# Fitting a nanobody to a Rhodobacterales monooxygenase

How do you grip a surface where flexible, positively charged lysines sit beside small alanines, aromatic rings and polar loops? Covering hydrocarbon is generally favorable, but every polar group that gives up its water needs a new partner. That is the problem posed by this site on an antibiotic biosynthesis monooxygenase from Rhodobacterales.

Target sequence: MYARITPYKMKPGSKDAAMKIMDKLKDQIMALPGQHSFLNVLDDKAGSGYVVSTTELSETSPETAEKIKGLWANFASYIEGQPQAHSFEVLADWKR

The binder is a 125-residue nanobody with three binding loops, CDR1, CDR2 and CDR3.

Starting sequence: QVQLVESGGGVVQPGRSLRLSCAASGSVSSIVDMGWYRQAPGKQRELVASITIGIGLTNYADSVKGRFTISRDNSKNTMYLQMNSLKPEDTAVYYCYAPTLVDLGPDSFRFRHYWGQGTQVTVSS

Predicted structure:
């Protein structure tokens, strides 16, 4: 199991708009090849957040990377800076 | 490159309507969102309304909900803001904006924002 983690910076006050967008994108996000889980966390005061996707695939294909950027495009009015994704091996994933 | 040109601003009495237009030209296929900001004298520029091109989601500032409507004519690459029931507090310079996605490889991207020159809206008795 692998994780793709993307730190992002969001314009302050954008939380409600971002949640509306995510609600419309859920099915497309969960249909990505190998997609296992999806977590989006935000410190609304700081405007700092992380998207954490877990996947069965050790690498993201060029086609999937293009789809992921297309999904991010829907946040164009709210995202600042230059998000950079990083890949990890999952060592533990414990749920109740 | 994207150029944005606003029109439709003016001076009107409270309670009246105006329709703003924003015509986009250049690399318009790269635009992922469009919208309007406004800036009143001595205040920060604020989002008024936006529409995402992909999923068609609209968003409005609370102060304009129910009075303003954003729309887009795809055949003319033109966005509109219908402003009804105008109030003196709506007085501002209104700016059209359009972000484009800049692809920085498989793991990165950023957004480039393009702005119009602005159109003045003045609501006074």
């Amino acid at each position: 199991m692998y994780a793709r983690i993307t730190p992002y910076k969001m314009k302050p006050g954008s939380k409600d708009a971002a949640m509306k967008i995510m609600d419309k994108l859920k099915d497309q996000i969960m249909a990505l090849p190998g997609q296992h889980s999806f977590l989006n966390v935000l410190d609304d005061k700081a405007g700092s957040g992380y998207v954490v996707s877990t996947t069965e695939l050790s690498e993201t294909s060029p086609e999937t990377a293009e789809k992921i950027k297309g999904l991010w495009a829907n946040f164009a009015s709210y995202i600042e800076g230059q998000p950079q994704a990083h890949s990890f091996e999952v060592l533990a994933d414990w749920k109740r | 490159q994207v150029q944005l040109v606003e029109s439709g601003g003016g001076v009107v009495q409270p309670g009246r309507s105006l329709r703003l237009s924003c015509a986009a030209s250049g690399s318009v296929s790269s635009i992922v969102d469009m919208g309007w900001y406004r800036q009143a004298p001595g205040k920060q520029r604020e989002l008024v309304a936006s529409i995402t091109i992909g999923i068609g989601l609209t968003n409005y500032a609370d102060s304009v909900k129910g009075r303003f409507t954003i729309s887009r004519d795809n055949s003319k690459n033109t966005m509109y803001l219908q402003m009804n029931s105008l109030k003196p507090e709506d007085t501002a310079v209104y700016y059209c904006y359009a972000p484009t996605l800049v692809d920085l490889g498989p793991d990165s991207f950023r957004f480039r924002h393009y702005w119009g020159q602005g159109t003045q809206v003045t609501v006074s008795s």

All structures here are predicted, and every verdict on binding is computed from them, not measured. Numbering runs sequentially along each chain, with no antibody scheme. Each step makes a few swaps in the best design so far and is compared with it.

## CDR3 and the target helix around Trp72

In step 1, Pro99→Ala/Pro106→Ile probably makes no difference to predicted binding. Both sit in CDR3. The smaller Ala99 nearly loses touch with target Ala76, while Ile106 keeps the backbone hydrogen bond to target Arg4 and reaches target Thr60, Pro62 and Ala65. The loss and gain may cancel, or neither may matter much. The starting design stays.

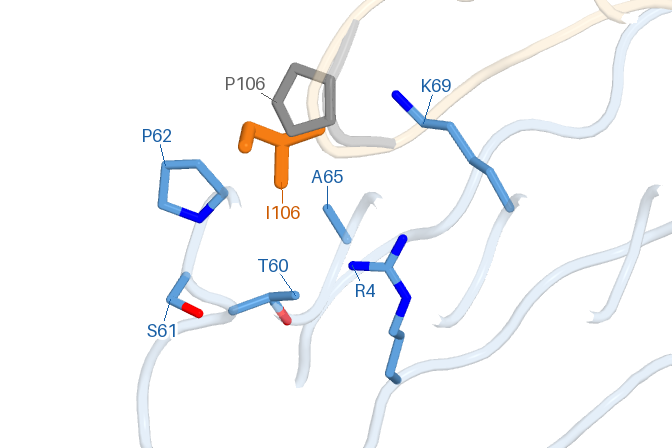
Pro106→Ile, with the old side chain in gray, the new one in orange and target residues, including Arg4, Thr60, Pro62 and Ala65, in blue. Throughout, dashed lines are the polar contacts of just the one model drawn; the text follows the consensus of the predictions, so the two can differ.

Step 2 tries Leu57→Val/Phe109→Thr, and the predicted outcome is a looser binder than the best design so far. In CDR2, Val57 still meets target Lys20, Ile21 and Lys24. In CDR3, Phe109 lies against target Lys69, Trp72 and Pro83, whereas threonine covers only Trp72 and adds a backbone hydrogen bond to Pro83. Binder Ser108 also loses its contacts. The missing ring is the likelier cause, though the swaps are not separated.

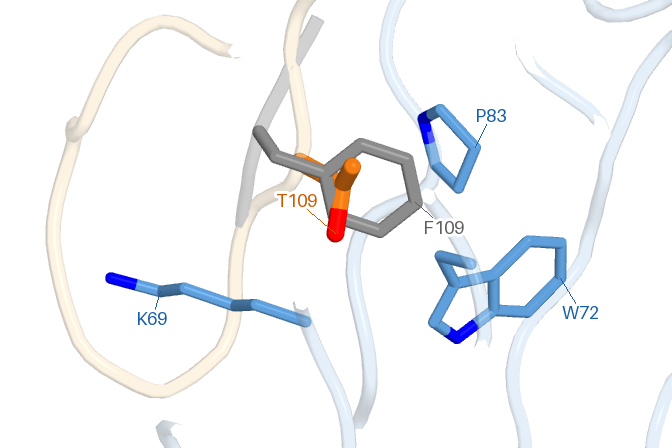
Phe109→Thr beside target Lys69, Trp72 and Pro83.

The Asp103→Asn/Phe109→Ile variant of step 3, modelled with the target, is seemingly a far weaker binder. Neutralizing CDR3's Asp103 turns a salt bridge with target Lys69 into a hydrogen bond. Ile109 keeps the ring's neighbors, but binder Ser108 again lets go of target Pro83 and Gln84. A branched side chain may be a poor substitute for a flat ring, and the asparagine may add to the cost.

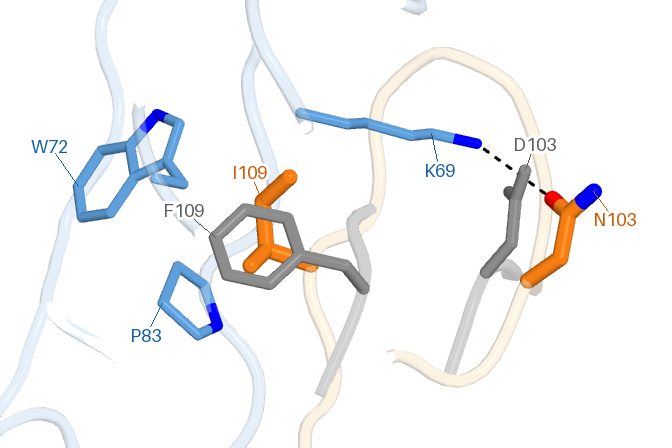
Phe109→Ile and Asp103→Asn with target Lys69, Trp72 and Pro83.

In step 4, Gly105→Glu/Phe111→Val is predicted to reduce affinity sharply. In the starting CDR3, Gly105 hydrogen-bonds through its backbone to target Lys69, and Phe111 covers target Ala73, Ala76 and Ile79. The variant cannot be placed reliably on the target, so there are no new contacts to explain the drop.

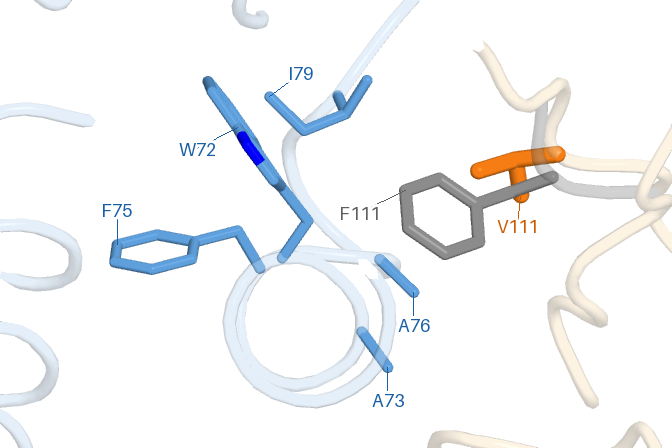
Phe111→Val with target Trp72, Ala73, Phe75, Ala76 and Ile79.

Step 5, Val32→Tyr/Phe111→Met, is expected to impair binding. CDR1's Tyr32 touches target Ala73 just as valine does. Met111, however, keeps only Ala76 from the ring's hydrophobic patch, and binder Leu57 slips off target Lys24. A flexible chain may cover these small side chains less well than a broad ring. The starting design still stands.

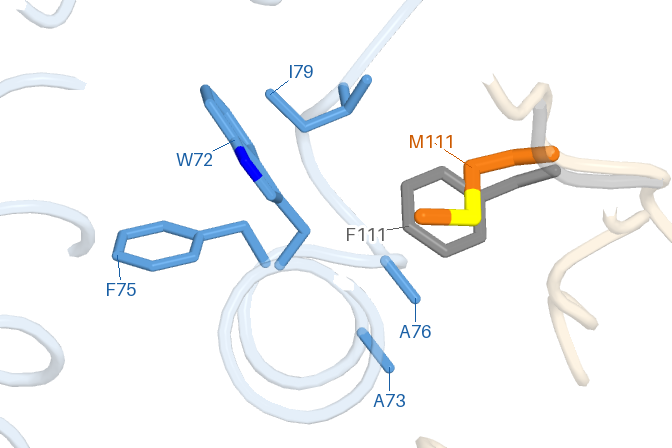
Phe111→Met near target Ala73, Ala76 and Ile79.

## CDR2 and the target stretch from Asn74 to Tyr78

Step 6 tries Thr58→Pro/Tyr97→Ser, and the predicted outcome is a tighter binder. CDR2's position 58 loses its backbone hydrogen bond to target Lys20, and CDR3's position 97 loses its hydrogen bond to target Ser77. The gains come elsewhere: binder Asp33 bonds to the Ser77 backbone, binder Ser50 bonds to target Tyr78, and binder Asn59 meets target Ala17. Removing a bulky ring or stiffening the backbone may let these neighbors settle. Both swaps are carried forward.

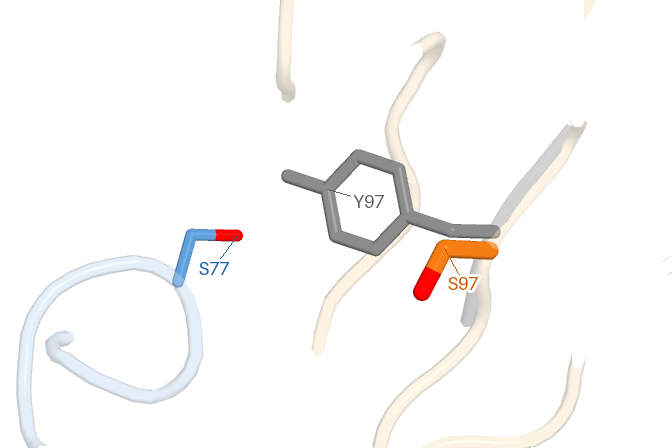
Tyr97→Ser next to target Ser77.

Modelled in the complex, step 7's Asn59→Ile/Phe109→Gln variant looks much weaker. CDR2's Ile59 trades a hydrogen bond to target Tyr78 for nonpolar contact with that residue and target Ile21. Gln109 keeps the ring's neighbors but puts an amide against largely nonpolar surfaces, and binder Asp33 loses its new backbone partner. Either mismatch in polarity could be responsible.

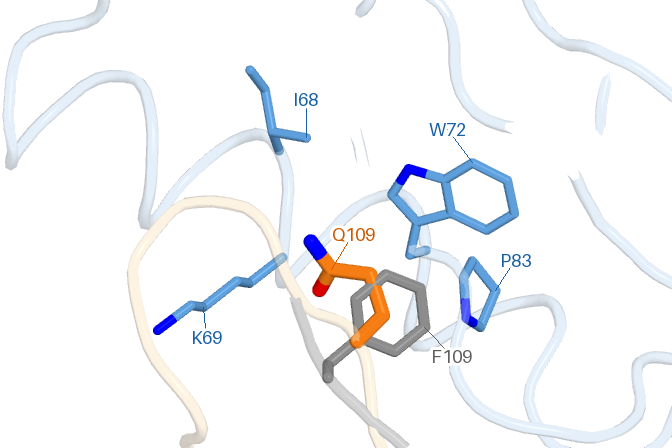
Phe109→Gln among target Ile68, Lys69, Trp72 and Pro83.

In step 8, Thr52→Ala/Gly54→Ala enhances predicted affinity. These CDR2 positions meet target Asn74 as before, 52 directly and 54 only glancingly. Meanwhile binder Asp33 gains contact with target Ala76, the binder's Pro58 backbone bonds to target Lys20, and binder Asn59 switches its hydrogen bond from target Tyr78 to Lys20. Alanine is smaller than threonine and less flexible than glycine, so the loop may seat better. This becomes the best design so far.

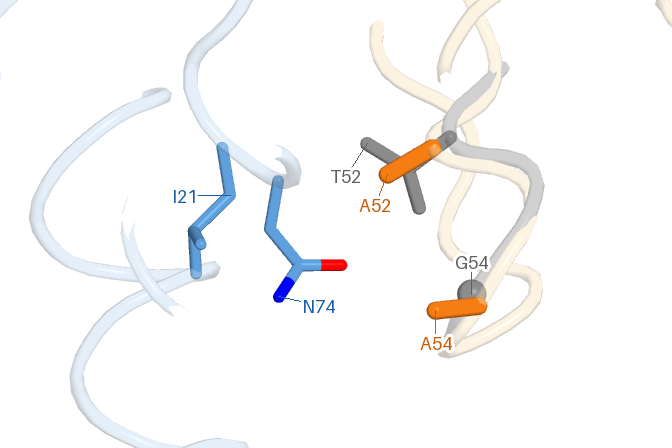
Thr52→Ala and Gly54→Ala with target Ile21 and Asn74.

## CDR3 around target Lys69 and Pro83

Step 9, Asp103→Ser/Pro106→Leu, probably leaves computed binding unchanged. Asp103 forms a salt bridge with target Lys69 but also sits near the negative target Glu66. Serine hydrogen-bonds to the lysine without that repulsion, plausibly an even trade. Leu106 exchanges the backbone bond to target Arg4 for contact with target Pro62 and Ala65. The pair is not adopted.

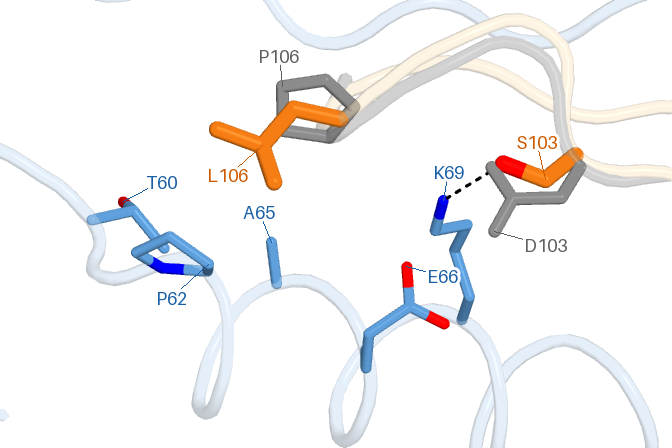
Pro106→Leu and Asp103→Ser with target Thr60, Pro62, Ala65, Glu66 and Lys69.

Step 10 tries Pro58→Ile/Phe109→Leu, and the prediction is a far looser binder. Ile58 loses the backbone bond to target Lys20, and binder Asn59 returns to target Tyr78. Leu109 still touches target Lys69, Trp72 and Pro83. Touching the same residues may not mean fitting them equally well, although losing proline's rigidity could also matter.

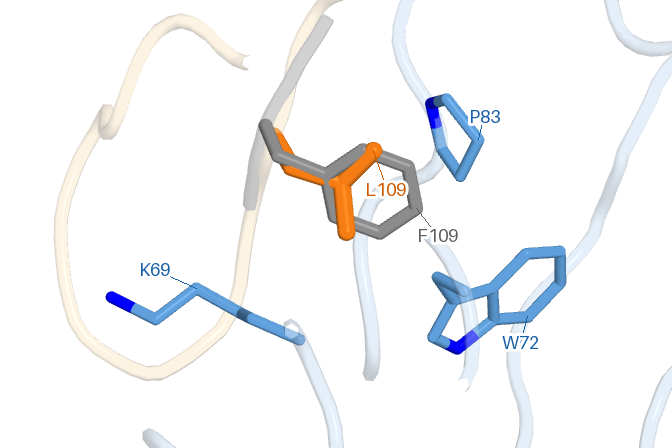
Phe109→Leu against target Lys69, Trp72 and Pro83.

The Asp33→His/Ser108→Arg/Phe109→Trp variant of step 11 is seemingly a weaker binder when modelled. CDR1's His33 keeps a hydrogen bond to target Ser77 and adds one to the target's Asn74 backbone. Arg108 gives up serine's bond to the target's Pro83 backbone. The larger Trp109 extends to target Thr6, while binder Pro106 loses target Arg4. The added bulk may displace CDR3, but no single swap can be blamed.

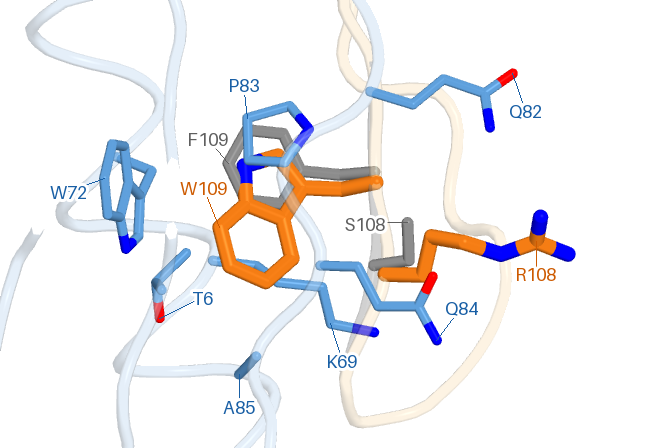
Phe109→Trp and Ser108→Arg with target residues including Thr6, Lys69, Trp72, Pro83 and Gln84.

In step 12, Asp103→Ser/Arg110→Tyr is neutral for predicted affinity. Ser103 both hydrogen-bonds to and rests against target Lys69, and CDR3's Tyr110 leans on target Gln82 as arginine does. The salt bridge again looks replaceable, but the step 8 design stays.

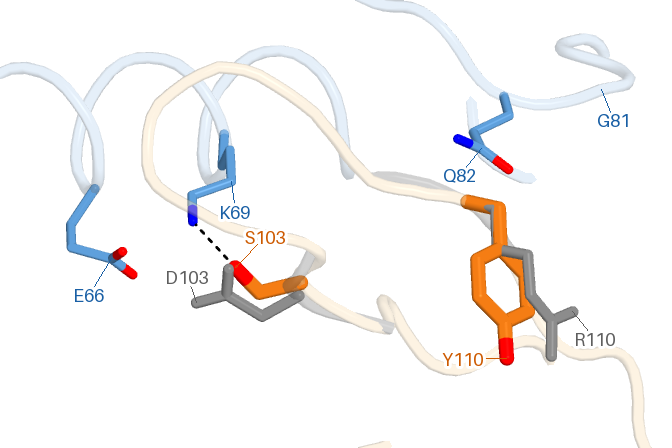
Asp103→Ser and Arg110→Tyr with target Glu66, Lys69, Gly81 and Gln82.

Step 13, Pro106→Leu/Arg110→Tyr, probably impairs binding in the model. Leu106 keeps the backbone bond to target Arg4 and adds target Pro62 and Ala65, Tyr110 stays on target Gln82, and binder His113 gains a bond to the target's Ala76 backbone. These contacts do not explain the decline.

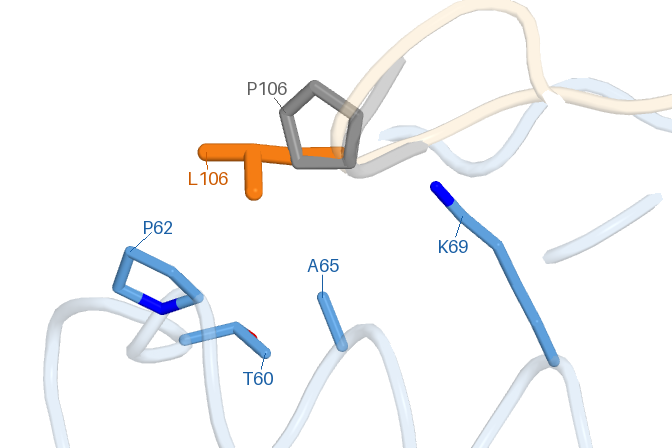
Pro106→Leu near target Thr60, Pro62, Ala65 and Lys69.

Step 14 tries Gly56→Asp/Pro106→Leu, giving a binder predicted to be on par with the best design so far. CDR2's position 56 has no lasting contact with the target before or after. Leu106 again reaches target Pro62 and Ala65, which suggests that covering this patch buys little. The pair is set aside.

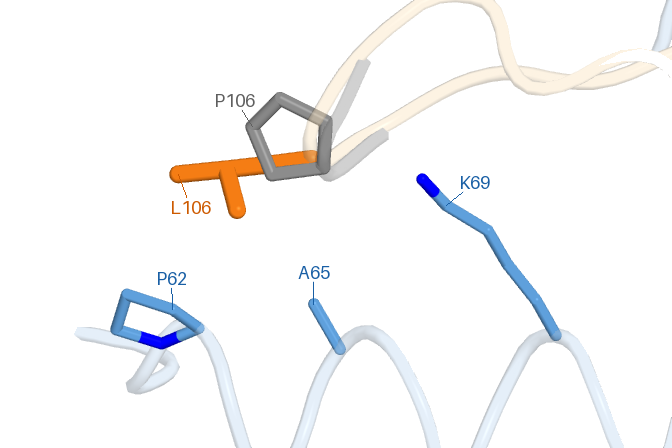
Pro106→Leu with target Pro62, Ala65 and Lys69.

## Polar contacts across the three loops

Step 15's Asp33→Leu/Ser50→Ile/Pro106→Val variant, modelled with the target, appears far weaker. Leu33 abandons aspartate's hydrogen bonding to target Ser77 and touches target Asn74 instead. CDR2's Ile50 presses against Ser77 and Tyr78 where serine hydrogen-bonds to the tyrosine. Val106 keeps its backbone bond to target Arg4. A plausible cost is that the target's hydroxyl groups now face hydrocarbon, which cannot replace their polar partners.

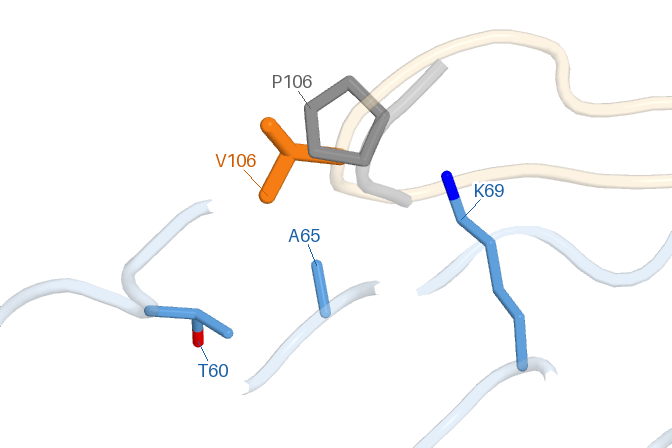
Pro106→Val with target Thr60, Ala65 and Lys69.

In step 16, Asp33→Asn/Gly105→His greatly reduces computed affinity. Although similar in size to aspartate, Asn33 leaves target Ala76 and Ser77 for the Asn74 backbone. His105 preserves the backbone bond to target Lys69, but binder Pro58 and Asn59 lose their bonds to target Lys20. Losing Ser77 may be the problem, or CDR3 may need glycine's flexibility.

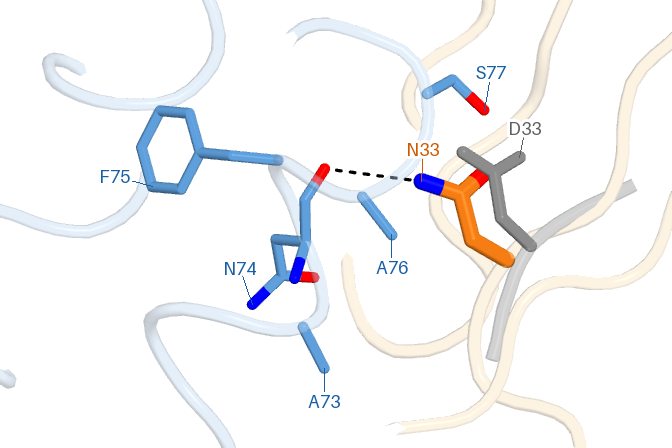
Asp33→Asn beside the target stretch from Ala73 to Ser77.

Step 17, Gly56→Asp/Pro99→Ala/Asp103→Ser, is expected to improve binding. Asp56 has no stable target partner, Ala99 only grazes target Ala76, and Ser103 holds target Lys69 without placing a negative charge near Glu66. Binder Phe111 gains target Phe75 and binder Asn59 regains target Tyr78, while the links from binder Asp33 to the Ser77 backbone and from binder Pro58 to Lys20 disappear. Less repulsion and a reseated Phe111 may help, but each swap has also appeared in a neutral pair, so none earns the credit alone. All three are kept.

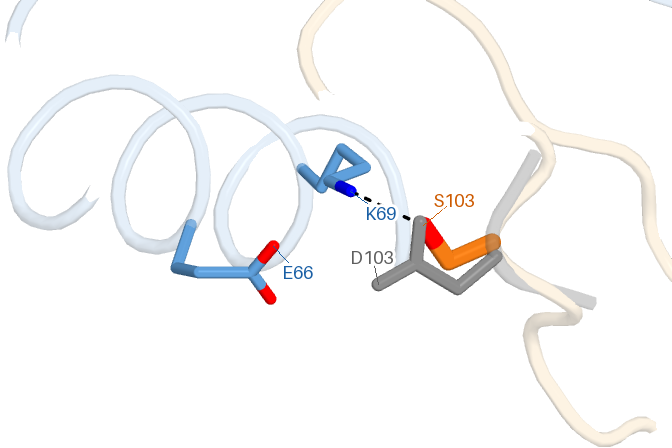
Asp103→Ser with target Glu66 and Lys69.

## The whole interface

The step 17 design is the best overall, and is predicted to bind far better than the start. It carries Thr52→Ala/Gly54→Ala/Gly56→Asp/Thr58→Pro/Tyr97→Ser/Pro99→Ala/Asp103→Ser.

Final sequence: QVQLVESGGGVVQPGRSLRLSCAASGSVSSIVDMGWYRQAPGKQRELVASIAIAIDLPNYADSVKGRFTISRDNSKNTMYLQMNSLKPEDTAVYYCSAATLVSLGPDSFRFRHYWGQGTQVTVSS

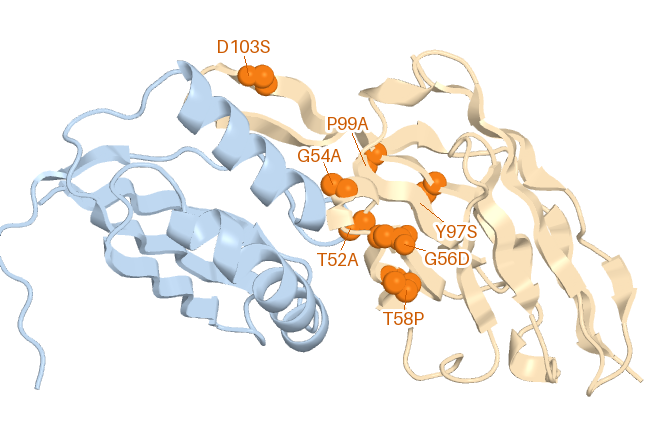
The final complex, with the target in pale blue, the binder in pale orange and the side chains that differ from the start as orange spheres.

What does this target want? Because the swaps always come in groups, each lesson is an inference. The predictions favor phenylalanine at binder position 109, against target Lys69, Trp72 and Pro83, and at 111, over target Ala73, Phe75, Ala76 and Ile79. Every variant that replaces either ring fares worse.

Beside them, the predictions favor polar partners for the target's hydroxyls: binder Asp33 for Ser77, and binder Ser50 and Asn59 for Tyr78. A neutral serine at binder position 103 is enough for target Lys69. Small side chains at 52, 54 and 97, with proline at 58, appear to help their neighbors fit. The final model also retains binder Ile55 and Leu57 against the target helix bearing Lys24, and a salt bridge from binder Asp107 to target Arg4 that no swap tests.

The predictions argue against making positions 33, 50 and 59 hydrophobic, and suggest caution in replacing Gly105. They show no clear reward for a larger hydrophobic side chain at 106, even though it reaches more of the target.